# Nanobody substitutions against a bacterial acyl carrier protein

Target, acyl carrier protein: MSTTAVPATDIKASVKEYILTKFLPGEDPNMLEDTTPLITGGVLDSISTVELVSFLEEQYGVEFEAHEMSADYLDTLDQIAATVQSKSA

Starting nanobody, numbered sequentially: QVQLQESGGGLVQAGGSLRLSCVASGRLSSSTLSVWFRQAPGKERKFVAAILRRTTLAAESVKGRFTISRDNAKNTVHLQMNSLKPEDTAVYYCHSYDINTGESYWGKGTQVTVSS

In silico complex, binder last:
């Protein structure tokens, strides 16, 4: 399915695989749900947040501002997808 | 095979500025994540700032005072440190990590001492 905007489910699936592969190798994929707190829950630290944001910028052609690299925008898969969609419109 | 060398540390009075440099012996690529850490005596090593491509992030304790940047032509990462405080006193370490290969390297550190 191809649209002018990437579906949230596609973004969440891609980001989930990225996080599991890069930051949680060998962990049970079910530990990472759409609402699992990533930054406030300690899954992402400052360095992995930079990696994630760089991945999002490359994958979706978006650009993040410094204030957007925070739990207010990136703390769950749901939030990440919404943020990417808002910047892709 | 990549070696990192920090420089630019020293003794400075509170409120002053320093610019740290980290020169890589090998080529830095677009997949290289560069990080500055610092470690005060008896304390854990702490994140200061990171850069990957155009993406940068600084720790809250230094946000607005420290700026990380990268000069690809010179294979160098910089940390501009302004408005220095005595609590910034630490050994500052440069770290390089290739996000595709997982190769990582550490510099030997440079001492920064901020006197009141």
């Amino acid at each position: 399915m191809s649209t002018t905007a990437v579906p949230a489910t596609d973004i969440k699936a891609s980001v989930k695989e990225y996080i599991l592969t890069k930051f949680l190798p060998g962990e049970d994929p079910n530990m990472l749900e759409d609402t699992t707190p990533l930054i406030t829950g300690g899954v992402l630290d400052s360095i992995s947040t930079v990696e994630l944001v760089s991945f999002l910028e490359e994958q979706y052609g978006v650009e993040f501002e410094a204030h957007e690299m925070s739990a207010d925008y990136l703390d769950t898969l749901d939030q990440i997808a919404a943020t990417v969609q808002s910047k892709s419109a | 095979q990549v070696q990192l060398q920090e420089s630019g540390g020293g003794l400075v009075q509170a409120g002053g500025s320093l610019r740290l440099s980290c020169v890589a012996s090998g080529r830095l690529s677009s997949s290289t994540l560069s990080v500055w850490f610092r470690q005060a005596p008896g304390k854990e090593r702490k994140f200061v700032a990171a850069i990957l491509r155009r993406t940068t992030l600084a720790a809250e304790s230094v946000k607005g005072r420290f700026t990380i940047s990268r000069d690809n032509a010179k294979n160098t990462v910089h940390l501009q440190m302004n408005s220095l405080k005595p609590e910034d006193t630490a050994v500052y370490y440069c770290h390089s990590y290739d996000i595709n290969t997982g190769e990582s390297y550490w510099g030997k550190g440079t001492q920064v001492t901020v006197s009141s």

All structures and binding effects here are computed rather than measured.

## R53G

What happens when the nanobody's CDR2 residue R53 becomes glycine?

Prediction: The variant ranks far lower than the starting design. R53 hydrogen-bonds to target S54 and packs against target E58. Glycine has no side chain for either job, and no reliable binding pose emerges.

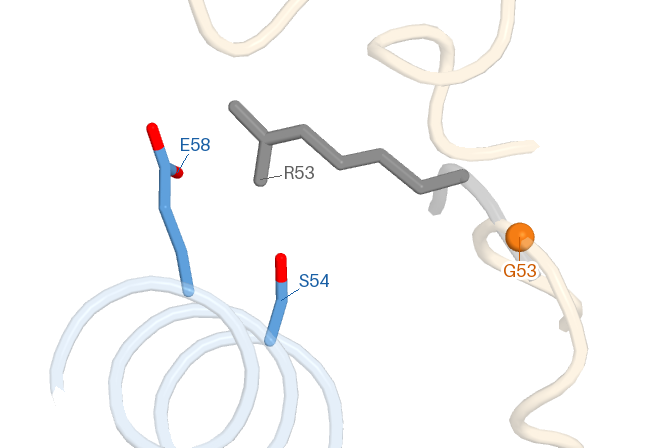
R53G near target S54 and E58, with the old side chain gray, the new one orange and target residues blue. Here and below, any dashes link polar atoms that lie close in one sampled model; the text counts only contacts that most of the models share.

## R53N

How does asparagine fare there?

Prediction: Binding is expected to be much weaker, again without a dependable pose. Asparagine can form hydrogen bonds, but probably lacks the reach to engage target S54 and E58 as arginine does.

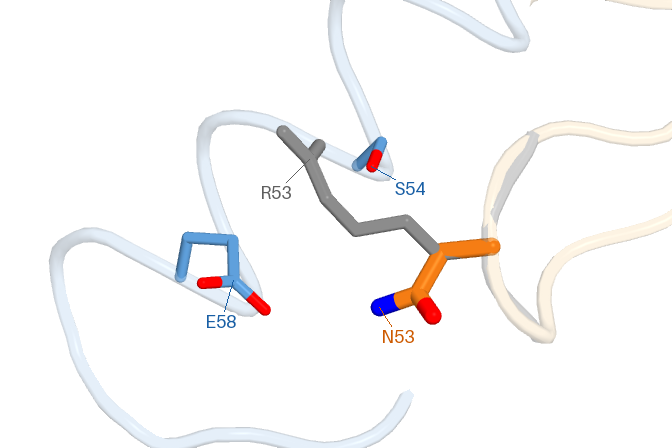
R53N overlaid on the earlier pose, with target S54 and E58.

## N100D

What does an acid do at CDR3 position 100?

Prediction: N100D is superior by the score and becomes the current lead. Neither asparagine nor aspartate touches the target consistently. Elsewhere, nanobody L52 gains packing against target E51, and nanobody T55 against target S54. The benefit may be indirect, though the contacts do not show how it arises.

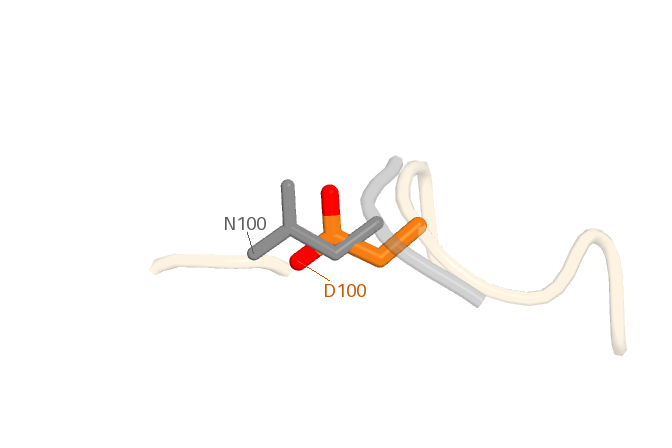
N100D, with no target residue close enough to draw.

## R53N with D100

How does R53N behave with D100 in place?

Prediction: It ranks far below the current lead. Arginine's contacts with target S54 and E58 again give way to an uncertain pose, so D100 does not compensate.

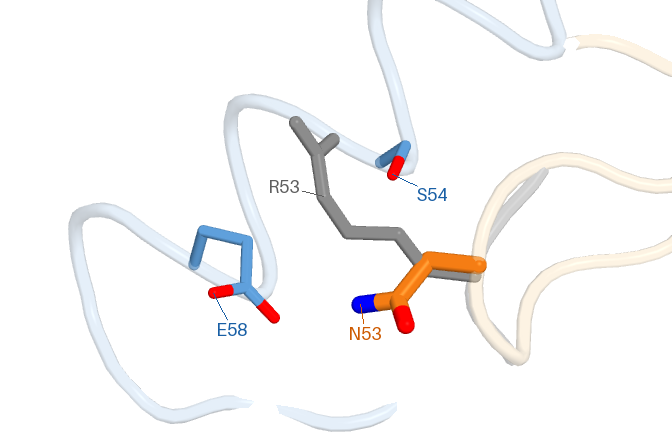
R53N laid over the earlier pose, beside target S54 and E58.

## L52Q

What follows from putting glutamine at CDR2 position 52?

Prediction: L52Q is predicted to diminish binding sharply, and the nanobody cannot be placed reliably. Leucine rests against target E51 and S54. Although both are polar, a polar amide seems a poor substitute for its nonpolar surface.

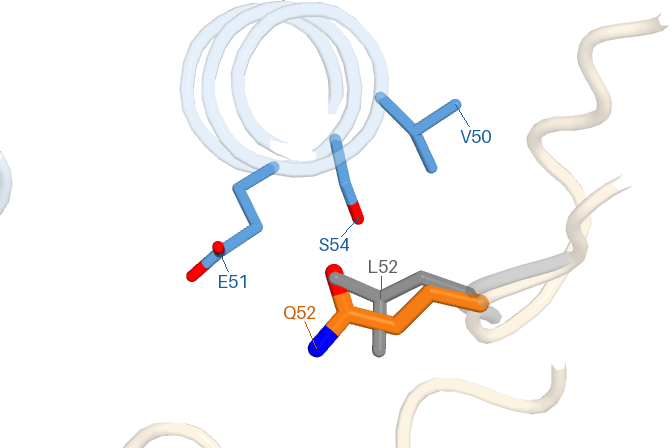
L52Q overlaid on the earlier pose, with target V50, E51 and S54.

## L52N

What about the shorter amide, asparagine?

Prediction: This variant is far inferior by the score and yields no trustworthy pose. Asparagine resembles leucine in outline, suggesting that shape alone cannot sustain the packing on target E51 and S54.

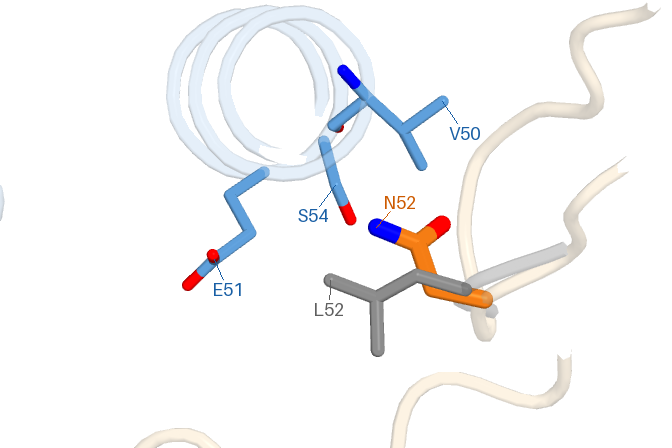
L52N laid over the earlier pose, near target V50, E51 and S54.

## R53Y

How does tyrosine compare with the nanobody's R53?

Prediction: Modelled binding is much weaker, with no settled pose. Tyrosine offers bulk and a hydroxyl, but its rigid, uncharged ring probably cannot reproduce arginine's fit against target S54 and E58.

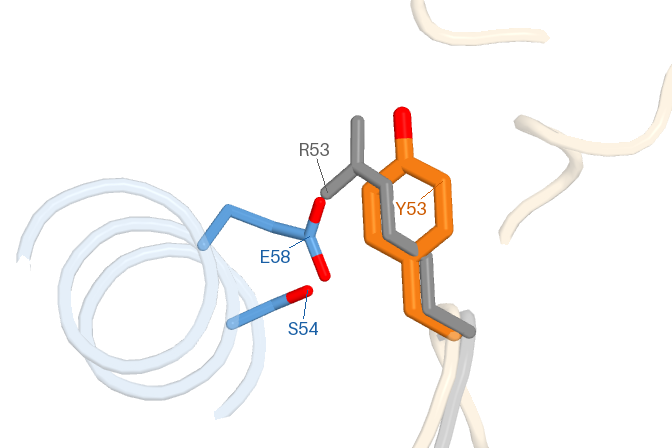
R53Y overlaid on the earlier pose, with target S54 and E58.

## R54T

What is the effect of threonine at CDR2 position 54?

Prediction: The variant ranks far lower. Nanobody R54 forms a salt bridge with target E57 and a hydrogen bond to the backbone of target V62. Short, neutral threonine is unlikely to replace these, and its pose is unresolved.

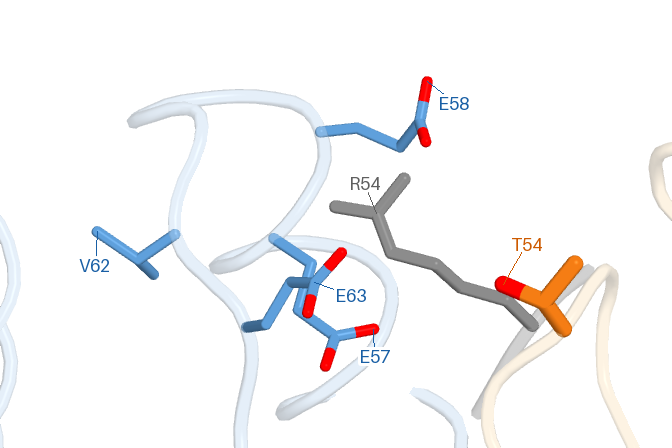
R54T overlaid on the earlier pose, with target E57, E58, V62 and E63.

## R53K

What happens if nanobody position 53 keeps its charge as lysine?

Prediction: R53K is predicted to bind much more weakly. Lysine still packs on target E58 and even forms a salt bridge with it, but the hydrogen bond to target S54 disappears. Charge alone appears insufficient, and arginine's broad guanidinium group may be what fits this spot.

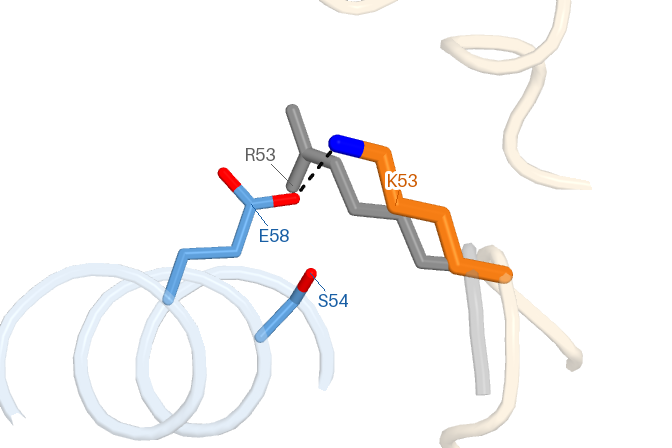
R53K beside target S54 and E58.

## R54S

How does serine fare in place of the nanobody's R54?

Prediction: Expected binding drops steeply, and no convincing pose is found. Like threonine, serine lacks the charge to pair with target E57 and probably the length to reach the target's V62 backbone.

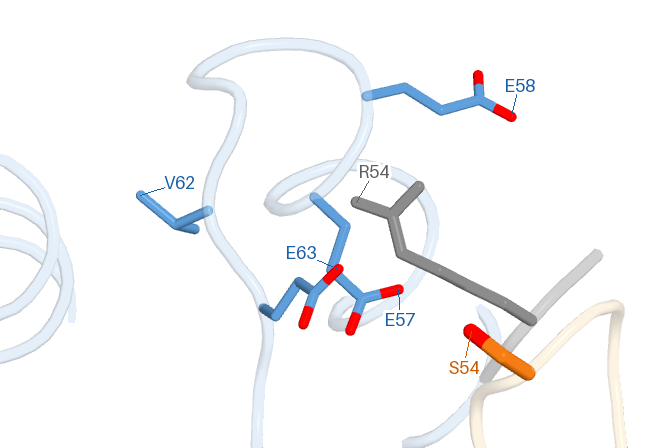
R54S near target E57, E58, V62 and E63.

## V35M

What does methionine do at CDR1 position 35?

Prediction: V35M is far inferior by the score, with no reliable placement. Valine packs on target I47, as do the nanobody's framework residues F37 and F47. Methionine is also hydrophobic, but its extra length may crowd this cluster.

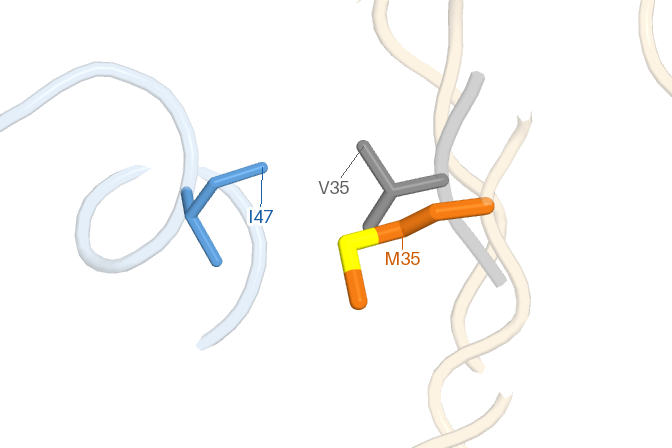
V35M beside target I47.

## Y97F

What follows from removing the hydroxyl of CDR3 residue Y97?

Prediction: The variant ranks much lower and lacks a dependable pose. Tyrosine only grazes target E51, so the contacts do not explain so large a loss. A wholly nonpolar ring may be poorly suited beside that carboxylate.

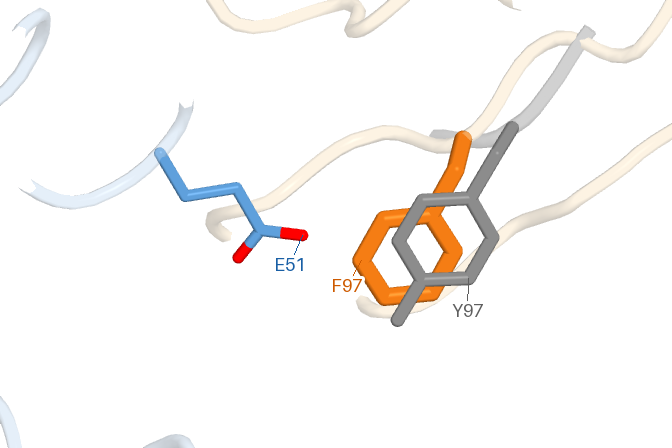
Y97F beside target E51.

## I99K

How does lysine compare with isoleucine at CDR3 position 99?

Prediction: I99K is predicted to diminish binding greatly, leaving the pose uncertain. Isoleucine packs on target E51 while its backbone hydrogen-bonds to target K22. Lysine could in principle pair with E51, but it gives up branched packing and may repel K22.

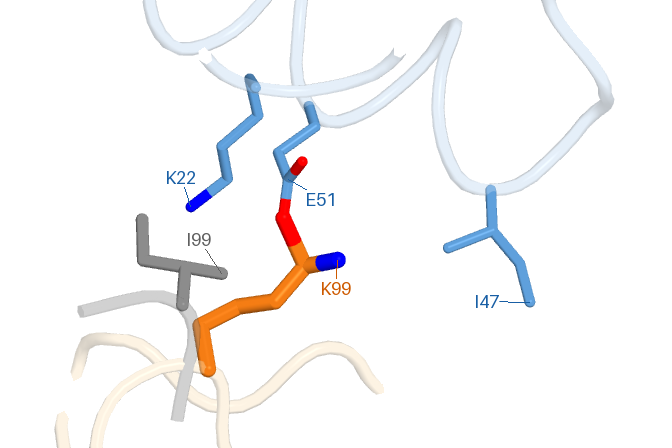
I99K with target K22, I47 and E51.

## L52V

What happens when the nanobody's L52 becomes valine?

Prediction: Computed binding is far weaker, and no clear pose emerges. Valine is nonpolar but shorter, and branches nearer the backbone, so it may miss leucine's contacts with target E51 and S54.

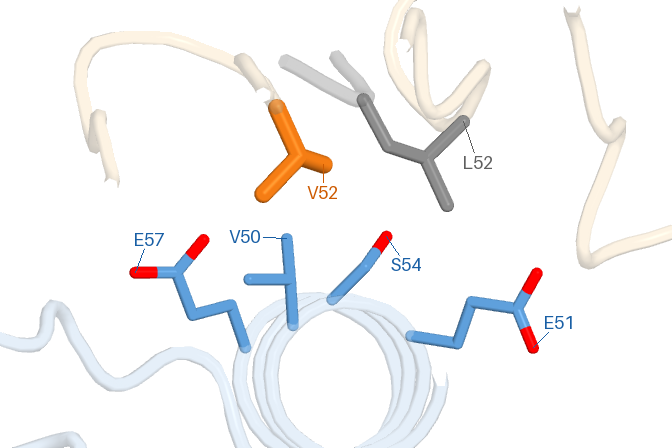
L52V with target V50, E51, S54 and E57.

## Y97R

What does arginine do at nanobody position 97?

Prediction: Y97R is predicted to bind much more tightly and becomes the current lead, retaining D100. A glancing contact with target E51 turns into a salt bridge, although nanobody L33 loses its packing on target I47. Pairing the acid with a long, positive side chain plausibly outweighs that loss.

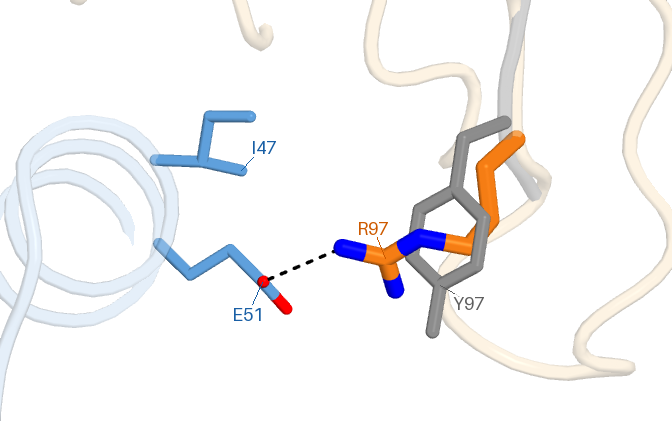
Y97R with target I47 and E51.

## T55V

What is the effect of swapping a hydroxyl for a methyl at CDR2 position 55?

Prediction: T55V ranks higher, joining D100 and R97 in the current lead. Threonine packs on target V50, V53, S54 and M69 and hydrogen-bonds to target E57. Valine keeps that packing and rests against E57 instead of bonding to it. This largely nonpolar patch probably favors the more hydrophobic side chain.

Nearby, nanobody R54 gains packing on target E63 but loses its hydrogen bond to the target's V62 backbone. Nanobody L57 loses contact with target T49.

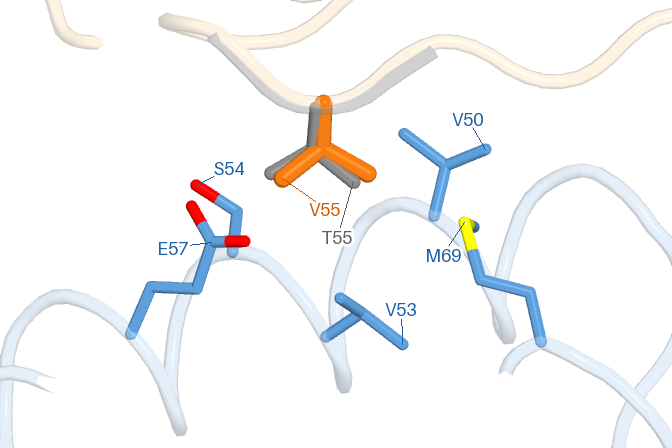
T55V among target V50, V53, S54, E57 and M69.

## L52H

How does histidine fare at nanobody position 52?

Prediction: Binding is predicted to be much weaker. Histidine packs on target S54 and adds a hydrogen bond to it, but loses leucine's contact with target E51. Neighboring nanobody R53 also stops packing on target E58. As with the other substitutions here, leucine's particular nonpolar fit appears hard to replace.

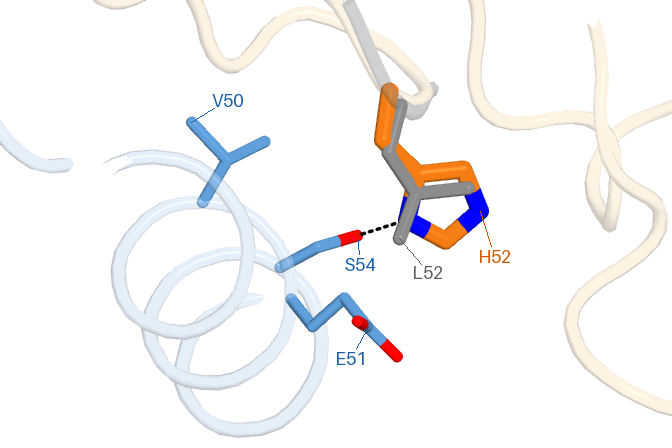
L52H with target V50, E51 and S54.

## A50Y

What follows from placing tyrosine at CDR2 position 50?

Prediction: A50Y ranks far lower and gives no credible pose. Alanine makes only marginal contact with target V50, but that need not mean there is spare room. A large ring may clash with the target's helix.

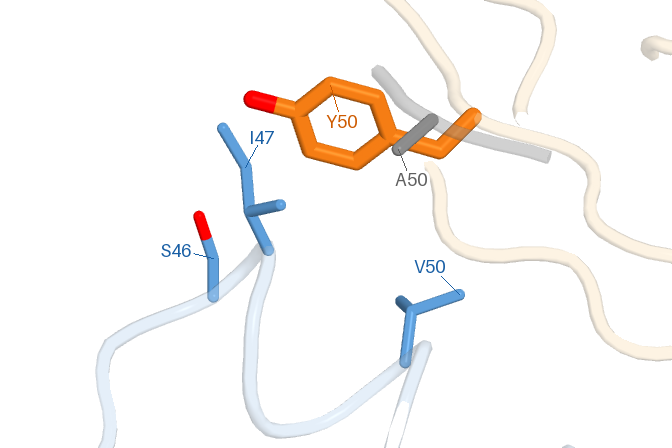
A50Y near target S46, I47 and V50.

## The final design

The best design overall carries T55V/Y97R/N100D. It ranks far higher than the starting nanobody, and its interface is modelled with confidence.

Final sequence: QVQLQESGGGLVQAGGSLRLSCVASGRLSSSTLSVWFRQAPGKERKFVAAILRRVTLAAESVKGRFTISRDNAKNTVHLQMNSLKPEDTAVYYCHSRDIDTGESYWGKGTQVTVSS

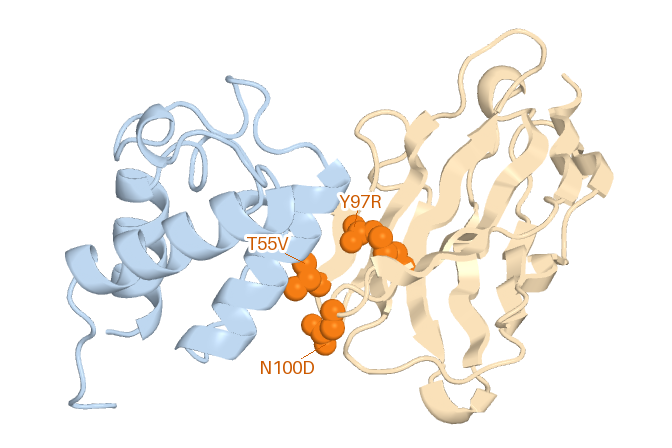
The final complex, with the target pale blue, the nanobody pale orange and side chains that differ from the start as orange spheres.

## What this target wants from a binder

The predictions favor nonpolar packing along the target's helical surface. Nanobody V35, F37 and F47 gather around target I47, while nanobody V55 and L57 cover target V50 and M69. Nanobody L33, L52 and I99 pack against target E51, with I99 also bonding through its backbone to target K22.

They also favor well-placed arginines against the target's acids. Nanobody R97 pairs with target E51, and R54 with target E57. Nanobody R53 packs on target E58 and hydrogen-bonds to target S54. Aspartate is preferred to asparagine at nanobody position 100, despite making no steady contact.

In the nanobody, the predictions argue against added bulk at 35 or 50, polar or shorter replacements for L52, small neutral residues at 54, phenylalanine at 97, lysine at 99, and replacing R53, even with lysine. A new salt bridge or hydrogen bond may not pay if it costs the existing fit.